# Reviewing a minibinder for GroES

Target, the bacterial co-chaperonin GroES: MKKQSNKNIKIQPLADRVLVKPEENSDEKSPSGIIIPDTAQKEKPERGEVIAVGPGKRGDDNELIPVGVKVGDTVMFSKYGYDEVKIGEEEYYIINESNILAIIK

Starting minibinder, 71 residues: SNYYKNKEYQNAAIIYDEDTGRFDLIFIRDGPESYPNVTKEEAIEVLREYGPDFEVDIAIKILDELEEEAQ

The site centred on an exposed GroES strand. In the starting model, the binder's first strand paired with it, binder A12, I14, Y16 and E18 forming backbone hydrogen bonds with target L14, Q12, K10 and N8, respectively. The binder's second helix lay against target K10, Q12, P55 and L64.

All structures and binding effects described here were computed, not measured. Every mutation was in the binder, and each candidate was compared with the parent sequence, the best design up to that point.

## 1. A13L and R29F

A13, in the first strand, only grazed target Q12, P13, L14 and I94; loop residue R29 had no lasting target contact. The candidate outperformed the starting design in silico and became the parent sequence. L13 packed against target I11, P13, V85 and I94, while F29 made no steady contact. Better filling of this hydrophobic patch was a plausible cause, although neither mutation was tested alone.

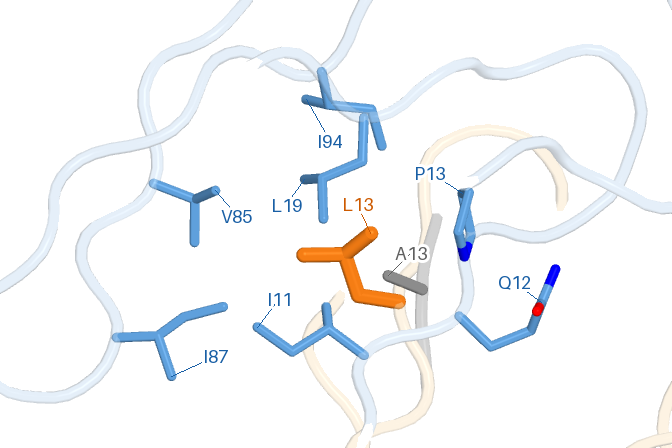
A13L near target I11, P13, V85 and I94, with the old side chain gray, the new one orange and target residues blue. The close-ups each come from a single predicted structure, whose polar contacts are dashed; some don't hold up in repeat predictions, and the text doesn't count them.

## 2. L47F and I58K

L47, in the first helix, brushed target L14, and I58, in the second, rested on target P55. The pair underperformed badly in silico, and no reliable binding pose emerged. Lysine may have been unwelcome near the positively charged target R58, or phenylalanine may have crowded the binder's fold.

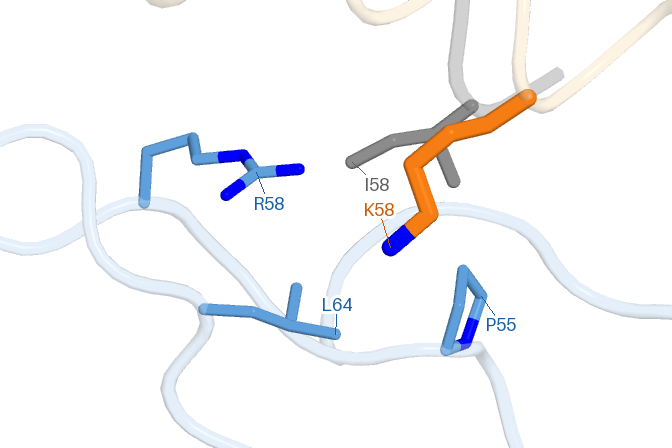
I58K with target P55, R58 and L64.

## 3. D19F

Loop residue D19 formed a salt bridge with target K3. Replacing it made little difference in silico, and the parent sequence was retained. F19 only skimmed target N8, suggesting that this peripheral salt bridge contributed little.

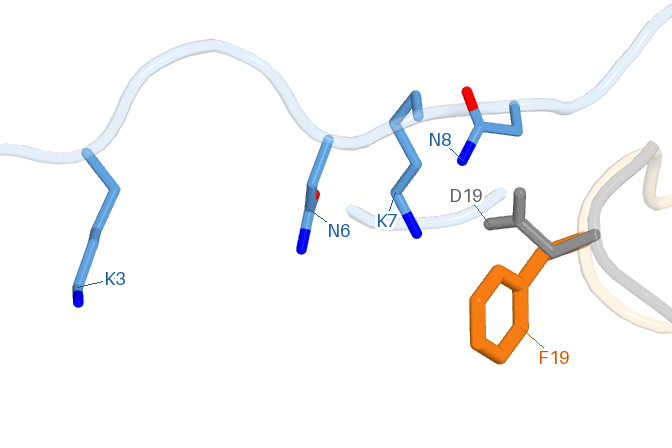
D19F beside target K3, N6, K7 and N8.

## 4. I15Y and I28R

I15, in the first strand, sat against target I9, I11 and I87; I28, in the second, touched target D83 and V85. This candidate fell far below the parent sequence in silico and could not be docked with confidence. Both mutations put larger, more polar groups against hydrophobic surface, so either could have been responsible.

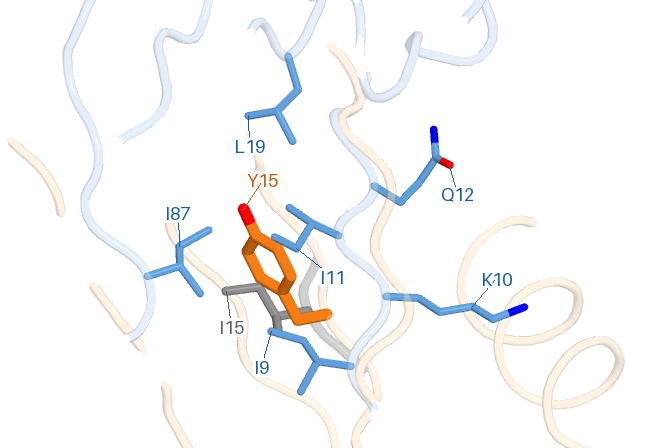
I15Y laid onto the parent sequence's pose, near target I9, I11 and I87.

## 5. L13V

L13 covered target I11, P13, V85 and I94. Valine performed about equally in silico and was not carried forward. It retained packing only with target I94, so leucine's full reach appeared unnecessary.

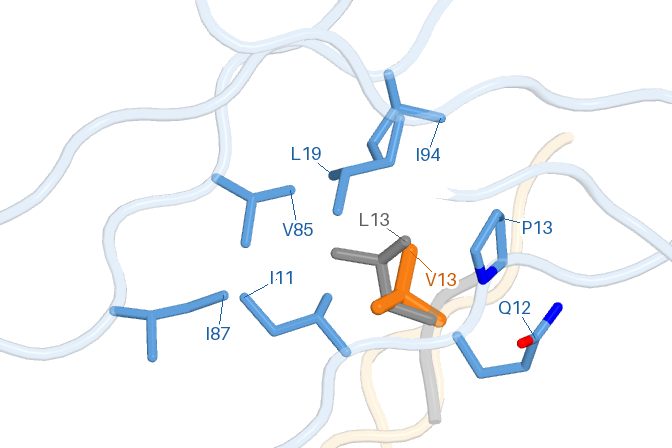
L13V among target I11, P13, V85 and I94.

## 6. I15Y

Tyrosine again replaced I15 against target I9, I11 and I87, this time alone. The candidate underperformed severely in silico, with no dependable pose. This mutation was therefore sufficient to explain candidate 4, leaving the effect of I28R unknown. The ring and its hydroxyl probably fitted poorly among the target's isoleucines.

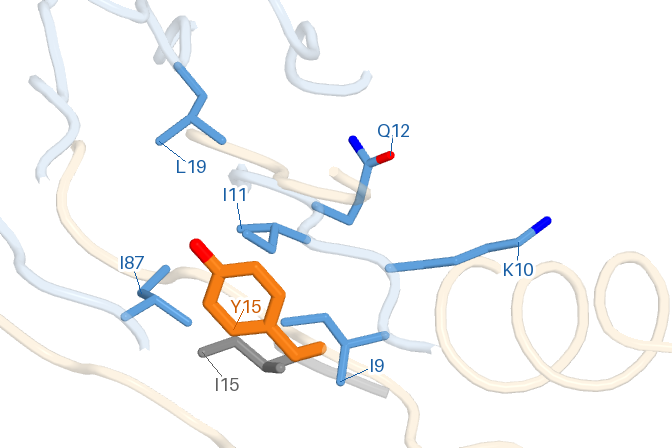
I15Y superimposed on the parent sequence's pose, with target I9, K10, I11 and I87.

## 7. I15V and Y16E

I15 contacted the same target isoleucines, while neighbouring Y16 made a backbone hydrogen bond with target K10. In silico, the combination underperformed the parent sequence. V15 and E16 preserved those interactions, but binder D17 lost contact with target I9, and binder E18 lost its salt bridge to target K10. Valine may have packed less fully, or the added glutamate may have disturbed the adjoining acidic loop.

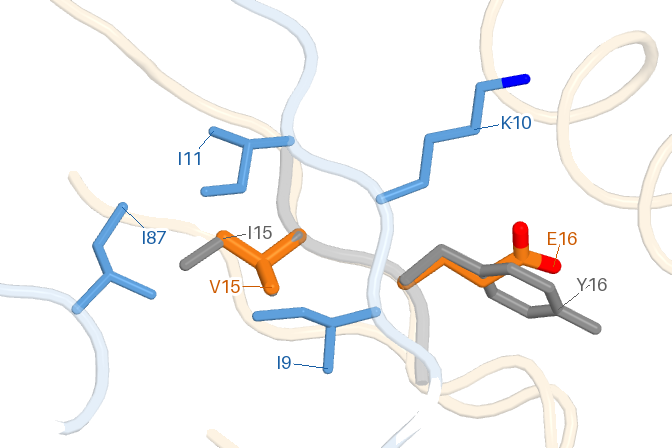
I15V and Y16E alongside target I9, K10, I11 and I87.

## 8. I15D and D19E

I15 lay on the target's isoleucine cluster, and D19 paired with target K3. Together the mutations underperformed by a wide margin in silico, leaving the pose unresolved. Since position 19 had tolerated phenylalanine, the likelier culprit was D15, whose charge would be costly to bury among hydrocarbon side chains.

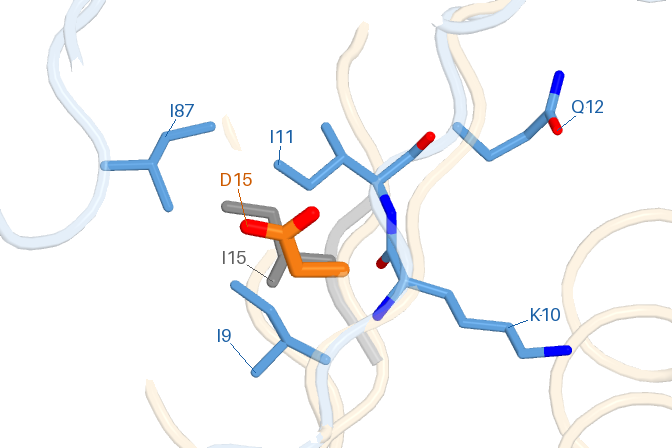
I15D laid onto the parent sequence's pose, facing target I9, I11 and I87.

## 9. A12L and F54D

A12 both packed against target L14 and hydrogen-bonded to its backbone; loop residue F54 leaned on target R58. The candidate greatly underperformed in silico. The binder shifted, and although D54 formed a salt bridge with target R58, the backbone bond at position 12 disappeared, as did binder N11's bond to target D83 and binder D17's contact with target I9. Leucine may have pushed the strands apart, though losing the aromatic ring could also have mattered.

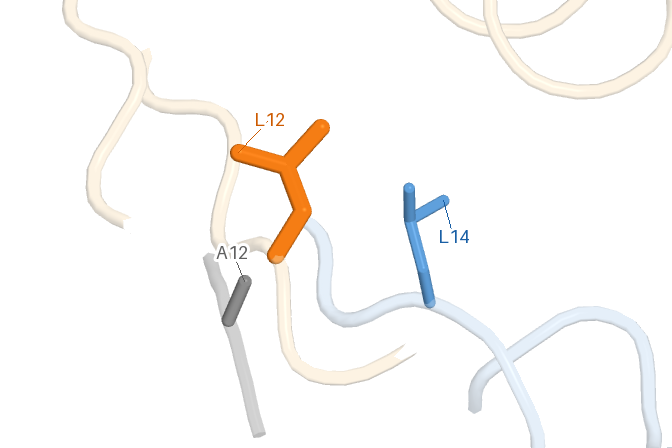
A12L next to target L14.

## 10. G51V

G51, in a loop, had no persistent target contact. Valine outperformed glycine in silico, making this candidate the parent sequence. V51 touched target L14 only lightly, too little to explain the gain clearly. It may have stiffened the loop or improved the binder's internal packing.

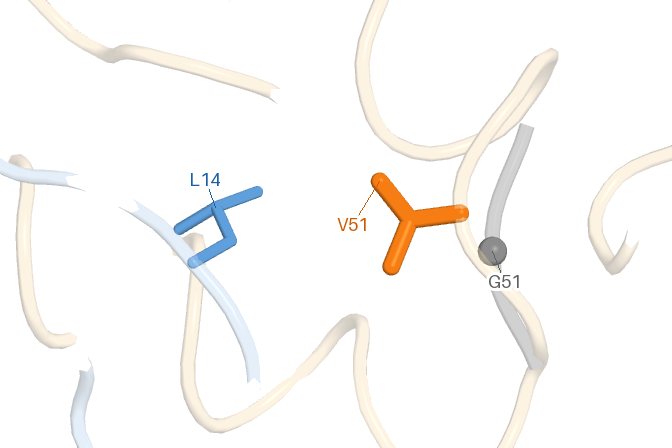
G51V near target L14.

## 11. L13S and E18Y

L13 occupied the hydrophobic patch around target I94. E18, in a loop, bonded to the backbone of target N8 and formed a salt bridge with target K10. The result underperformed in silico. S13 made only glancing contacts; Y18 kept the backbone bond and packed on target N8, I9 and K10, but gave up the salt bridge. Reduced hydrophobic burial, the lost charge pair or both probably outweighed a new hydrogen bond between binder Y9 and target R17.

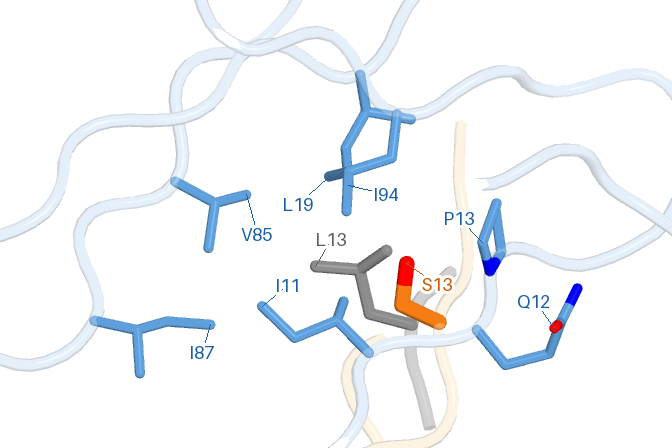
L13S with target I11, Q12, P13 and I94.

## 12. A12H

A12 lay against target L14, joined to it by a backbone hydrogen bond. Histidine underperformed alanine in silico. Both interactions survived and binder I58 gained contact with target L64, so the contacts did not explain the decline. Taken with candidate 9, it suggested limited room at position 12.

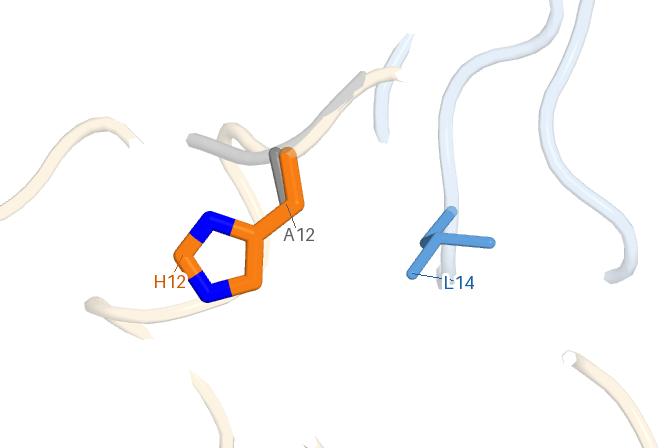
A12H beside target L14.

## 13. E55D

Loop residue E55 made only faint contact with target A15. The candidate was roughly level with the parent sequence in silico and was set aside. D55 had no steady target partner, while binder F54 picked up contact with target N62. The length of this acidic side chain seemed unimportant.

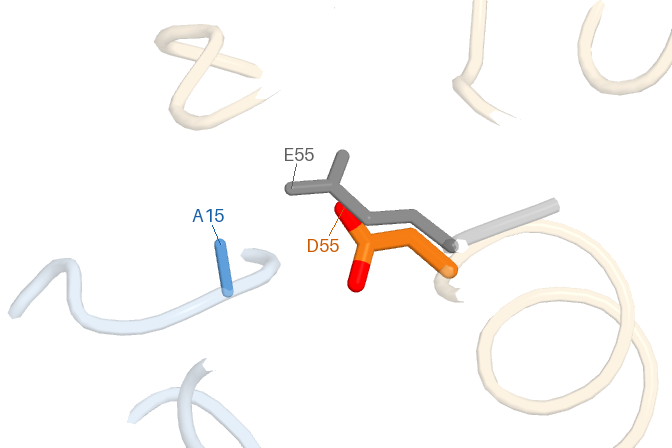
E55D near target A15.

## 14. Q10R and I62M

Q10, in the first strand, made a backbone hydrogen bond to target R17; I62, in the second helix, packed against target Q12 and P55. This pair outperformed the parent sequence in silico and replaced it. R10 kept the bond and added a salt bridge to target D83, while M62 retained isoleucine's partners. Binder Y9 and N11 now packed against target R17, with Y9 gaining a hydrogen bond to it and N11 losing one, and binder L13 drew away from target I11 and P13. The new charge pair may have helped, but the mutations were not separated.

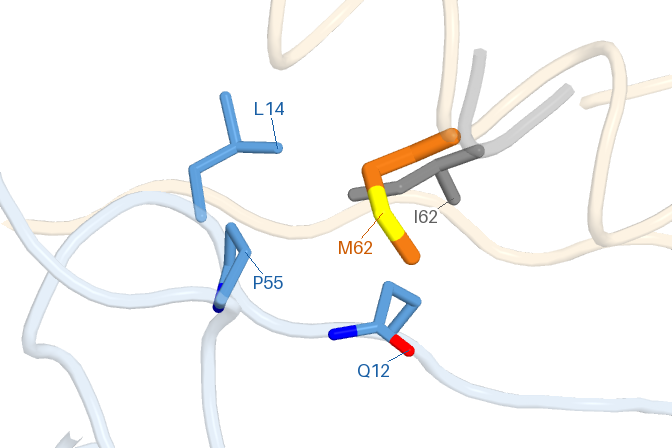
I62M with target Q12, L14 and P55.

## 15. E55L and I58E

E55 grazed target A15 and K57, and I58 packed on target P55 and R58. In silico, this candidate underperformed. L55 settled on target A15, and E58 touched target P55 and L64 without forming a salt bridge to target R58. Contacts also rearranged along the first strand, where binder Y9 left target R17 and binder N11 lost its bond to target I94. As in candidate 2, a charge at position 58 may have suited this partly nonpolar surface poorly, though neither candidate isolated it.

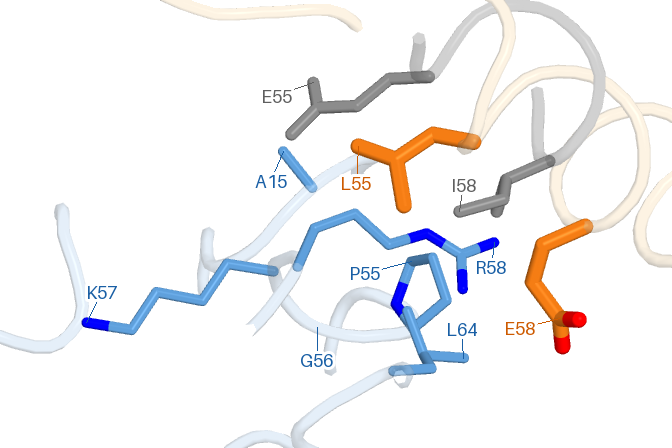
I58E and E55L among target A15, P55, K57, R58 and L64.

## 16. F54Y

F54 made a backbone hydrogen bond to target R58. Tyrosine left performance essentially unchanged in silico and was not adopted. Y54 kept the bond and packed on target R58, while binder F27 lost contact with target L14. The added hydroxyl apparently offered no net benefit.

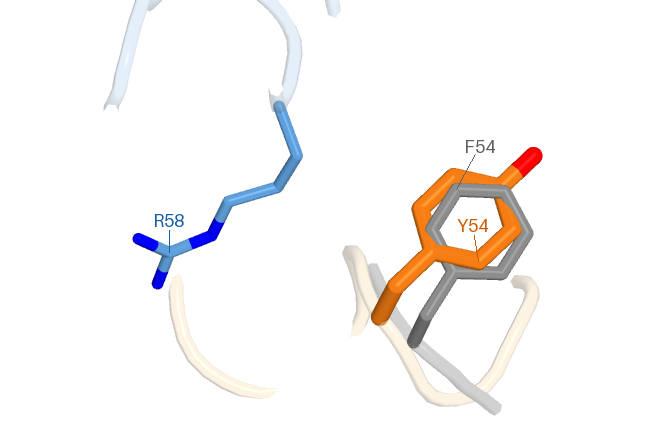
F54Y beside target R58.

## The final design and the target's preferences

Candidate 14 was the best overall, carrying Q10R, A13L, R29F, G51V and I62M. It far outperformed the starting design in silico, with a confidently predicted interface.

Final sequence: SNYYKNKEYRNALIIYDEDTGRFDLIFIFDGPESYPNVTKEEAIEVLREYVPDFEVDIAIKMLDELEEEAQ

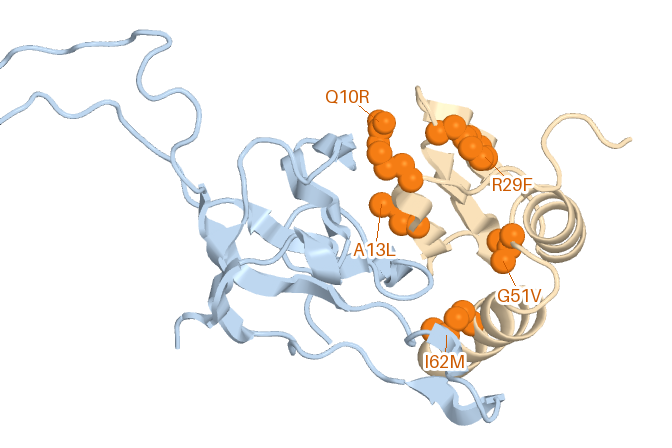
The whole final complex, with the target pale blue, the binder pale orange and side chains that differ from the start as orange spheres.

The predictions favored a binder strand paired with GroES through the backbones of binder positions 12, 14, 16 and 18. Along it, they favored a small alanine at 12 against target L14, leucine or valine at 13 against target I94, and isoleucine at 15 against target I9, I11 and I87.

Around that strand, the preferred model placed hydrophobic binder residues 58 and 62 on target P55, and paired binder R10 with target D83 and binder E18 and E69 with target K10, although these contributions were not isolated. Valine was favored over glycine at binder position 51, while 19, 54 and 55 each tolerated a substitution.

The predictions argued most directly against tyrosine at binder position 15 and bulk at 12. On the less certain evidence of paired mutations, they also disfavored serine at 13 and charged side chains at 15 or 58.